# Reading the interface between a nanobody and a YopX domain protein

The starting design is a 113-residue nanobody, and its target is a YopX protein domain-containing protein.

Starting design: QVQLVESGGGLVQPGRSLRLSCAASGYDFTFGYMAWYRQAPGKQRELVASIILNGRANYADSVKGRFTISRDNGKNTVYLQMNSLKPEDTAVYYCNVEPRRYWGQGTQVTVSS

Target: MGVRRSDYLIIGYDIGYDQYHPDKYDEFEELNEIKEEGKLTYLIDFMNGEYFFVGEIIKCDEEGINGFGTVCLEEHSYEFIDSRMRVKRYIKEKFGMKNVLPRLYLINHFS

In silico complex, binder last:
């Protein structure tokens, strides 16, 4: 019996699995269910409890078999910078974390 | 095709114990996240306990020390041992695997004198 893999390319930040609170699960469900390009999402490591990513999706492959093709990101584009700032602002407002620096992550997410 | 079957509910007196089981079938993956929720009449569904693949468990404050969640990955089954039951534990208990994705039909637990 195996696990499922979904692949994500995000501009995001790992706020730490310990930010996940079971008493407040409904607060996290809104974004945890969103898996669309251009949308803010959560990726929570329910395998090993090692991460809780908050970020905007650049690419996703929910079945882990299709791949992304060729992806070109210009690090200094306004789109990249704006995405980073939106994520930073969200994390500050929702989790009270200041001075985070969202980065580009390729995540093989197992569930 | 994923089916979740809860069992173990019933009517018990306060202070007694019940053990709930939920078996998943209809596919060949081990779930990372397994959980029990409950819903009492007139209330919102609430998380009771969750457990991830490596065995790390989390509990609602109202059940800590009384309830224990566990899992058997070989059988794709999650359990809830409920000790020292109180009338306020009365609810329909639902098995959940993958957050918000797959739910069982629920099993009634009634704790009454």
């Amino acid at each position: 019996m195996g696990v499922r893999r979904s692949d994500y390319l995000i501009i995001g930040y790992d706020i730490g699995y310990d930010q996940y609170h079971p008493d407040k699960y409904d607060e996290f469900e809104e974004l945890n269910e969103i898996k669309e390009e251009g949308k803010l999402t959560y990726l929570i490591d329910f395998m090993n409890g090692e991460y809780f990513f908050v970020g905007e999706i650049i690419k996703c492959d929910e079945e882990g078999i299709n791949g992304f093709g060729t992806v070109c990101l210009e690090e200094h584009s306004y789109e990249f910078i704006d995405s980073r700032m939106r994520v930073k602002r969200y994390i500050k407002e929702k989790f009270g974390m200041k001075n985070v620096l969202p980065r580009l992550y390729l995540i093989n997410h197992f569930s | 095709q994923v089916q979740l079957v809860e069992s173990g509910g019933g009517l018990v007196q306060p202070g007694r114990s019940l053990r709930l089981s939920c078996a998943a079938s209809g596919y060949d993956f081990t779930f990372g996240y397994m959980a029990w929720y409950r819903q009492a009449p007139g209330k919102q569904r609430e998380l009771v306990a969750s457990i991830i693949l490596n065995g790390r468990a989390n509990y609602a404050d109202s059940v800590k020390g009384r309830f224990t969640i566990s899992r058997d990955n070989g059988k794709n089954t999650v359990y809830l041992q409920m000790n020292s039951l109180k009338p306020e534990d009365t609810a329909v208990y639902y098995c959940n695997v993958e957050p918000r994705r797959y739910w069982g039909q629920g099993t009634q637990v009634t704790v009454s004198s």

Residues are numbered sequentially along each chain, without an antibody numbering scheme. All structures and binding outcomes here are computed, not measured.

The binder's CDR1 lies along the target's N-terminus, from M1 to R4, with binder Y33 reaching target Y20 and F46. CDR2 follows the target loop from F46 to N48, making backbone hydrogen bonds. In CDR3, binder E98 forms a salt bridge with target R4, and binder R100 pairs with target E29 and E33.

Each candidate is made from, and compared with, the best design so far, called the reference. Changes always name binder residues.

## 1. F29M

Does the F29M candidate retain less affinity than the reference?

Result: Yes, it is predicted to retain less. In CDR1, binder F29 rests against target G2 and R4, whereas methionine yields no reliable pose. A flat ring may support this stretch better than a flexible chain. The reference stands.

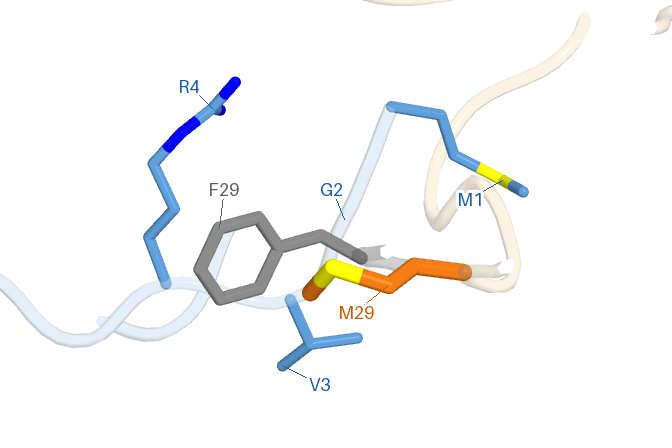
F29M near target M1, G2, V3 and R4, with the old side chain gray, the new one orange and target residues blue. Dashes in these pictures mark polar contacts in a single prediction; only those that persist from model to model count as bonds in the text.

## 2. N54D

After N54D, does binding go down?

Result: Yes, predicted binding drops. Binder N54, in CDR2, hydrogen-bonds through its backbone to target M47 and through its side chain to the backbone of target N48. Aspartate has a similar shape but cannot donate a side-chain hydrogen bond, which may explain why no clear pose emerges. The change is dropped.

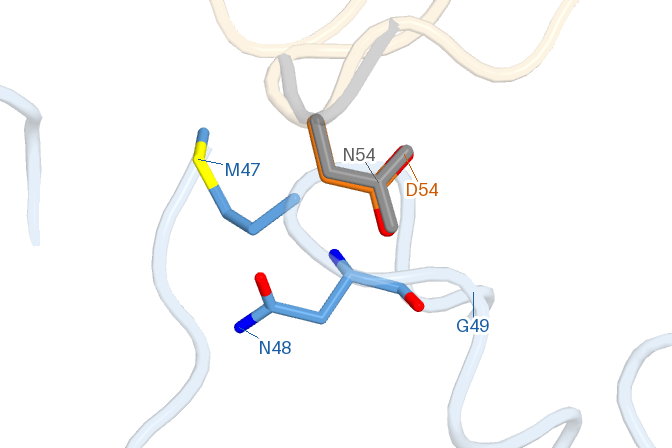
N54D, laid onto the earlier pose, beside target M47, N48 and G49.

## 3. N54M

Does N54M make the binder stick better?

Result: No, it makes predicted binding worse. Methionine offers greasy bulk in place of the amide that bonds to target N48, and the placement becomes uncertain. Removing the amide without adding charge also hurts, suggesting the amide itself matters. N54 stays.

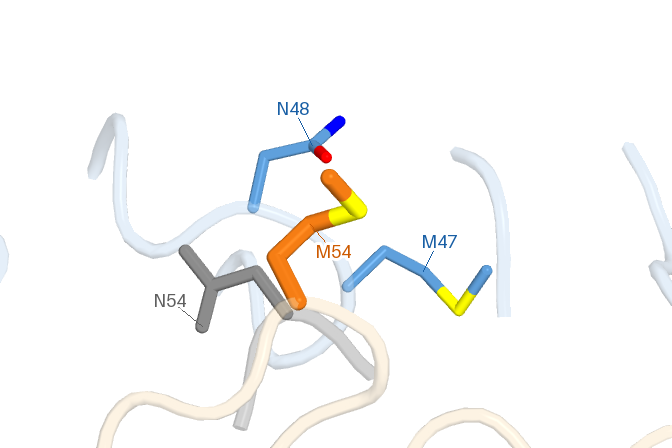
N54M beside target M47 and N48.

## 4. G32L

After G32L, how well does the binder bind?

Result: Less well than before, by prediction. Binder G32, in CDR1, only grazes target F46, M47 and S111. Leucine might seem able to fill a gap there, but it gives no dependable pose, perhaps for lack of room. Glycine is kept.

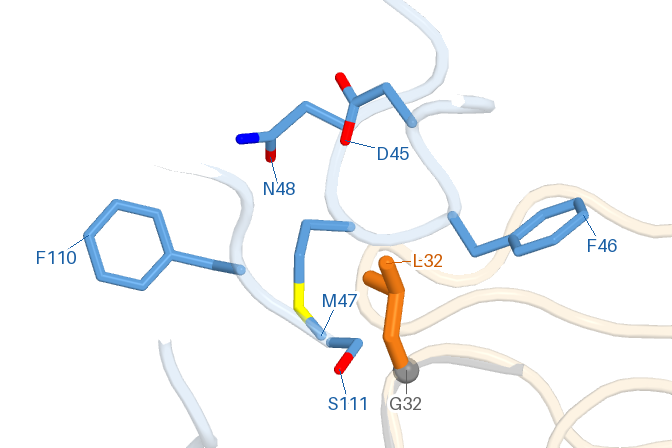
G32L, laid onto the earlier pose, near target D45 to N48, F110 and S111.

## 5. G32K

Does the binder bind better with G32K?

Result: No, it is predicted to bind worse. Lysine, too, leaves the binder without a settled position by target F46 and M47. Since greasy and charged replacements both lose, glycine's small size or backbone freedom is probably what counts. The reference stands.

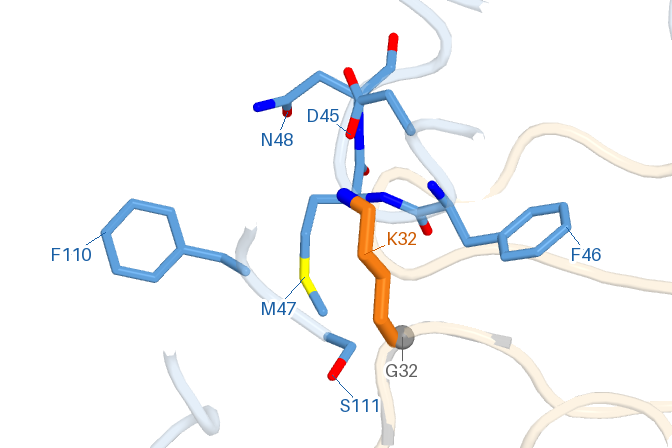
G32K, laid onto the earlier pose, near target D45 to N48, F110 and S111.

## 6. L53A

Could L53A weaken the interaction?

Result: Unlikely; it is predicted to strengthen it. Like leucine, alanine at this CDR2 position makes a backbone hydrogen bond to target F46 and touches target M47. Elsewhere, binder T30 loses contact with target M1, and binder P99 with target Y25. The contacts do not explain the gain, though a smaller side chain may let the backbones pair more comfortably. This candidate becomes the reference.

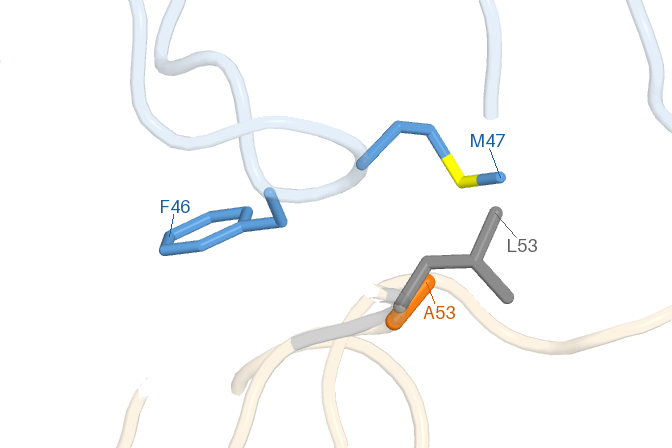
L53A beside target F46 and M47.

## 7. P99R

Does the P99R candidate retain less affinity than the reference?

Result: Yes, far less is predicted. Binder P99, in CDR3, lies against target F46, while arginine produces no trustworthy pose. Proline probably both stiffens the loop and offers a compact nonpolar surface, which a long charged chain cannot do. Proline stays.

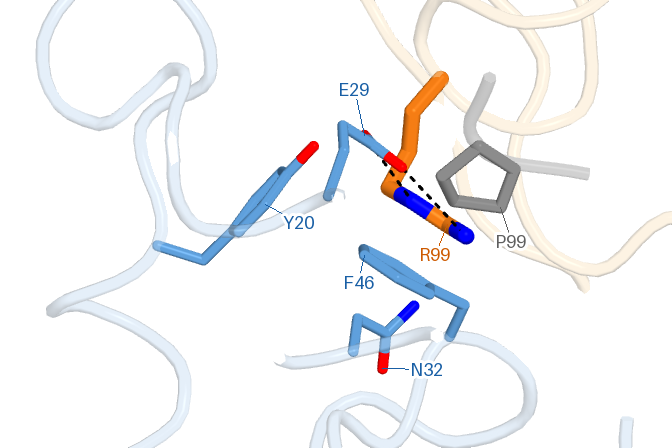
P99R near target Y20, E29, N32 and F46.

## 8. A53L and N54S

After A53L and N54S together, does binding go down?

Result: Yes, predicted binding falls sharply. Both positions make backbone bonds to the target's F46–M47 stretch, and the candidate has no clear pose. The starting design held a pose with leucine, so suspicion falls on losing the amide at 54, but serine is not tested alone. Neither change is kept.

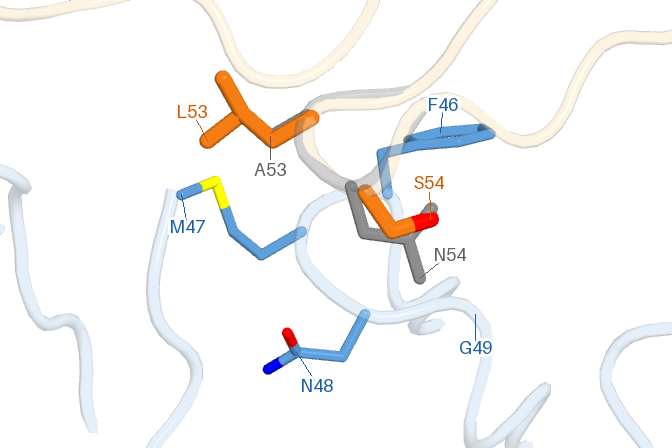
A53L and N54S, laid onto the earlier pose, along target F46 to G49.

## 9. I52G

Does I52G make the binder stick better?

Result: No, predicted binding is worse. Binder I52, in CDR2, presses against target Y17, F46 and N48. With glycine the binder adopts a different pose, and this position only brushes target M47 and N48. The isoleucine side chain seems to help seat the loop, and it stays.

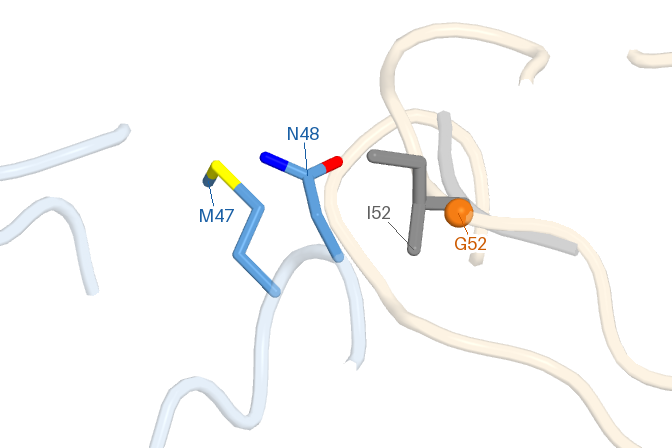
I52G near target M47 and N48, with the old binder laid onto the new pose.

## 10. I52L

After I52L, how well does the binder bind?

Result: Far less well, by prediction. Leucine matches isoleucine in size and greasiness, yet no reliable pose replaces the fit against target Y17, F46 and N48. Isoleucine branches closer to the backbone, and that shape may be what this site needs. The reference stands.

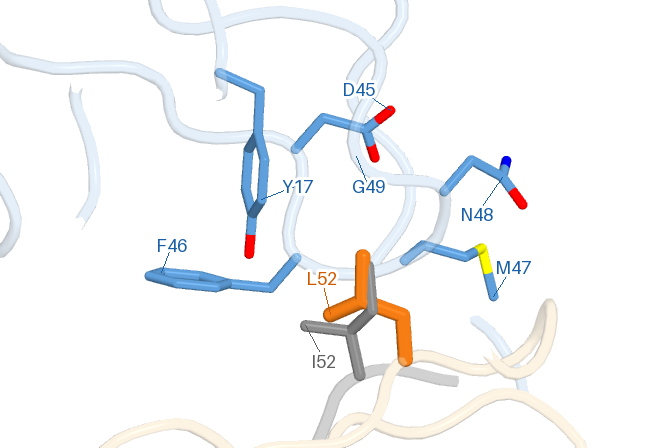
I52L near target Y17 and D45 to G49.

## 11. N54D with alanine at 53

Does the binder bind better with N54D, now that it carries A53?

Result: No, it is predicted to bind far worse. Asparagine still bonds to target M47 and N48 in the reference, and aspartate again leaves the pose unresolved. Trimming the neighbour does not appear to relax the need for the amide, so N54 stays.

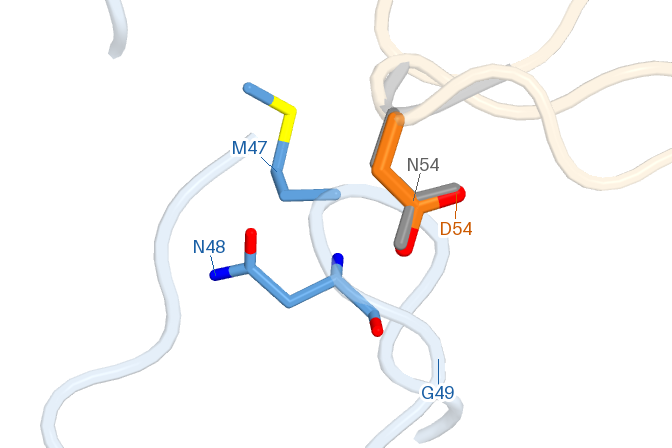
N54D, laid onto the earlier pose, beside target M47, N48 and G49.

## 12. Y33D

Could Y33D weaken the interaction?

Result: Yes, a large weakening is predicted. Binder Y33, in CDR1, covers target F46, and aspartate gives no dependable placement. A short, negative side chain probably offers that ring little and sits poorly near an acid-rich surface. The change is dropped.

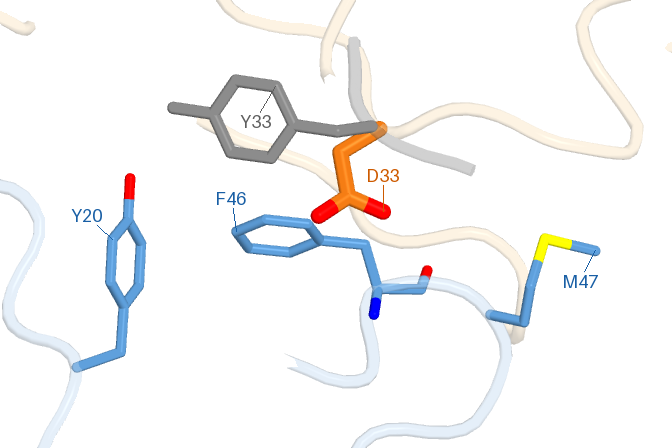
Y33D, laid onto the earlier pose, near target Y20, F46 and M47.

## 13. F29Y and N58Y

Does the candidate with F29Y and N58Y retain less affinity than the reference?

Result: No, it is predicted to hold more. Binder Y29 keeps phenylalanine's contacts with target G2, V3 and R4. In CDR2, binder N58 hardly reaches target P22, whereas Y58 lies against target P22 and D23 and hydrogen-bonds to D23. Binder P99 also regains target Y25. Rings stack well on proline, but neither change can be credited separately. Both enter the reference.

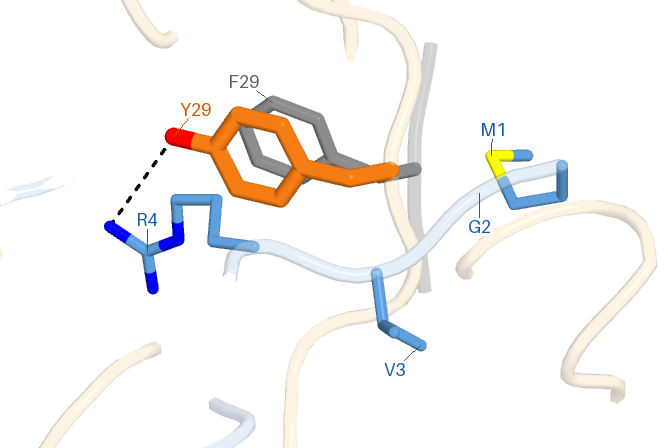
F29Y beside target M1, G2, V3 and R4.

## 14. D28S

After D28S, does binding go down?

Result: No, predicted binding goes up instead. At this CDR1 position, aspartate and serine both merely skim target M1 and G2, so the contacts offer no explanation. Shedding a negative charge may help against an acidic target. S28 is carried forward.

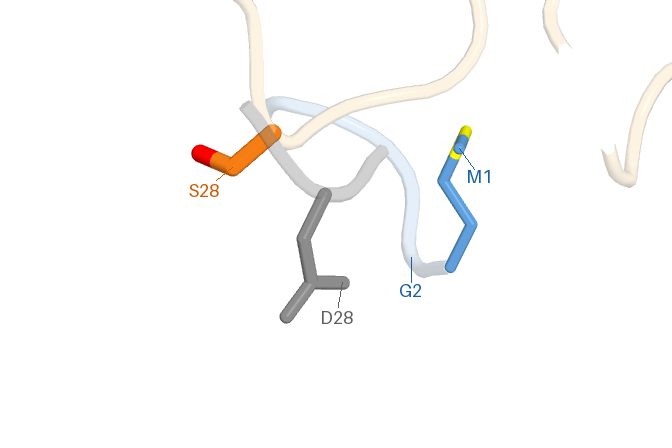
D28S near target M1 and G2.

## 15. Y33K and Y58R

Do Y33K and Y58R make the binder stick better?

Result: No, they make predicted binding much worse. The pair removes the rings lying on target F46 and on target P22 and D23, and no clear pose remains. Added positive charge apparently cannot make up for that, though either change could be responsible. Both are dropped.

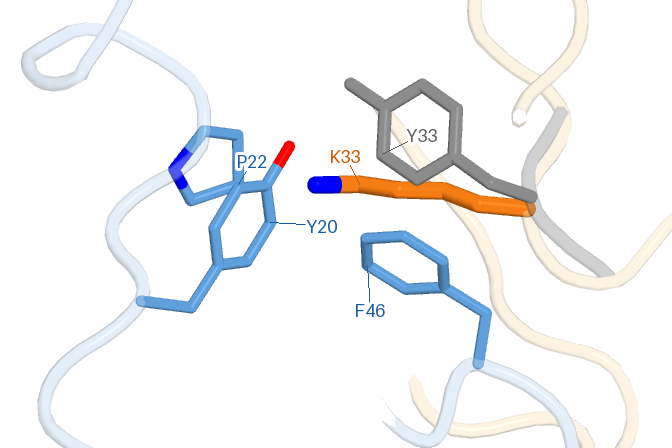
Y33K, laid onto the earlier pose, near target Y20, P22 and F46.

## 16. Y33R

After Y33R, how well does the binder bind?

Result: Better than before, by prediction. Arginine keeps the contact with target F46 and adds target Y25. Its flat guanidinium group may lie against rings in a way that aspartate and lysine cannot.

Elsewhere, binder Y29 gains packing and a hydrogen bond with target E63. Binder L47 leaves target P22 and D23, binder Y58 loses its bond to D23, and binder E98 comes near the like-charged target E29. This candidate becomes the reference.

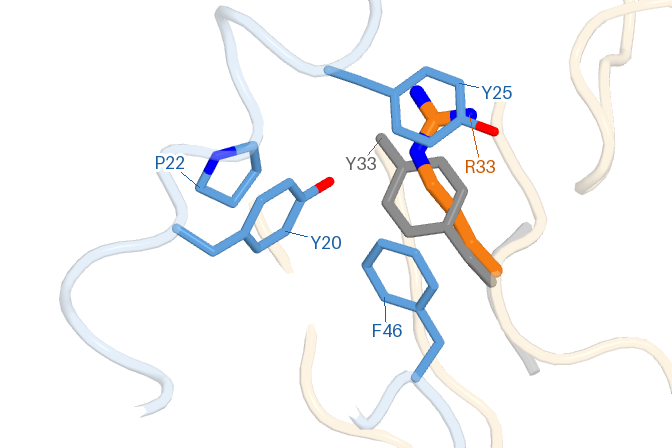
Y33R near target Y20, P22, Y25 and F46.

## 17. I52L with arginine at 33

Does this updated binder bind better with I52L?

Result: No, it is predicted to bind far worse. Leucine keeps isoleucine's contact with target F46 and adds target Y17, while binder R56 gains a bond to the backbone of target G49. Binder Y29 loses target E63. These contacts do not readily explain so large a drop, and side-chain shape remains a plausible cause. I52 stays.

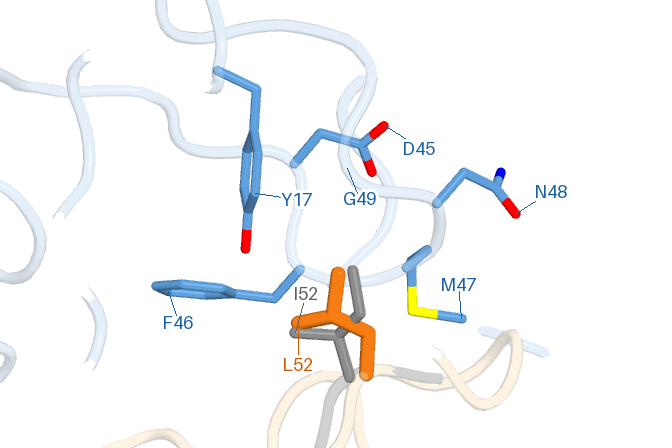
I52L near target Y17 and D45 to G49.

## 18. I52L and R56I

Could I52L with R56I weaken the interaction?

Result: Yes, it is predicted to weaken it greatly. Binder L52 still meets target F46, but I56, in CDR2, gives up arginine's contact with target Y17 and only grazes target N48. Binder R33 gains a bond to target Y20 and binder L47 touches target P22, while binder R100 loses a salt bridge to target D26. I52L is already costly alone, so the effect of R56I is unclear. Neither is kept.

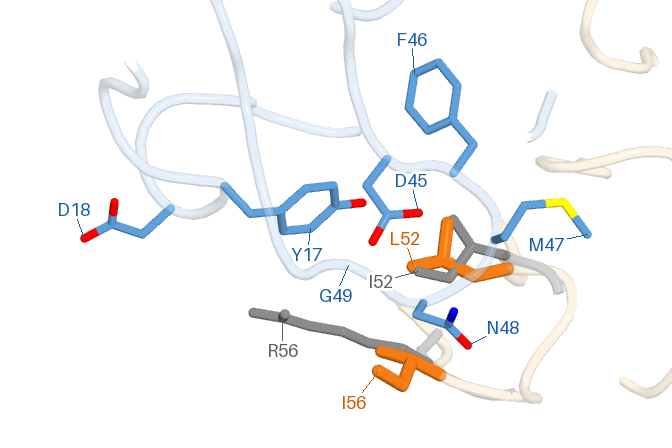
I52L and R56I near target Y17, D18 and D45 to G49.

## 19. Y29W

Does the Y29W candidate retain less affinity than the reference?

Result: No, it is predicted to retain about the same. Tryptophan still covers target G2, V3 and R4 but loses tyrosine's packing and hydrogen bond with target E63. The ring therefore seems more important than that bond. Y29 stays.

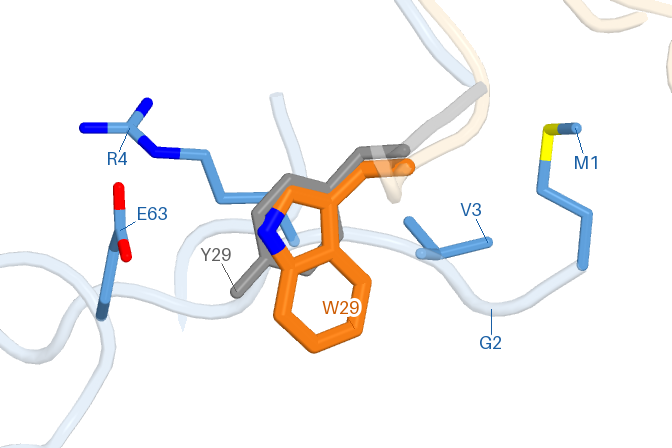
Y29W near target M1 to R4 and E63.

## The final design

The best design overall is candidate 16, carrying D28S, F29Y, Y33R, L53A and N58Y. It is predicted to bind far better than the start, with a confidently modelled interface.

Final design: QVQLVESGGGLVQPGRSLRLSCAASGYSYTFGRMAWYRQAPGKQRELVASIIANGRAYYADSVKGRFTISRDNGKNTVYLQMNSLKPEDTAVYYCNVEPRRYWGQGTQVTVSS

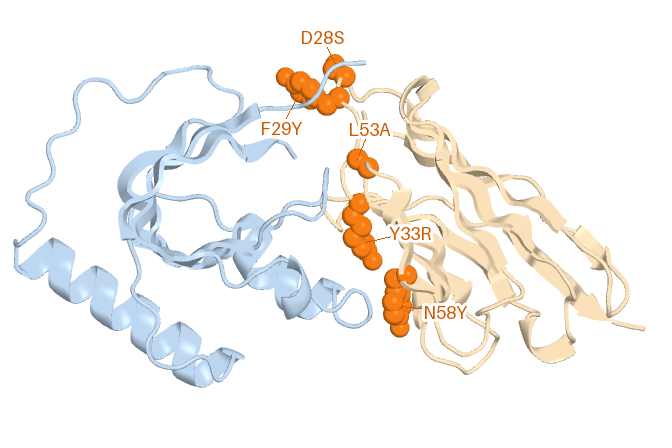
The final complex, with the target pale blue, the binder pale orange and side chains that differ from the start as orange spheres.

## What this target wants

The predictions favor a close fit along the target loop from F46 to N48. On the binder, that means isoleucine at 52, a small alanine at 53 and asparagine at 54, with the last two making backbone hydrogen bonds. Glycine at 32, proline at 99 and arginine at 33 suit the surroundings of target F46, and the arginine also reaches target Y25.

Along the target's N-terminus, they favor an aromatic ring at binder 29 and serine over aspartate at 28, while binder T30 bonds to the backbone of target G2. Binder Y58 covers target P22 and D23, binder R56 meets target Y17, and binder R100 pairs with target D26 and E33, although the individual worth of these three is untested.

The predictions argue against aspartate at binder 33, methionine at 29, bulk at 32, arginine at 99 and any of the replacements tried at 52 or 54, even those as conservative as I52L and N54D.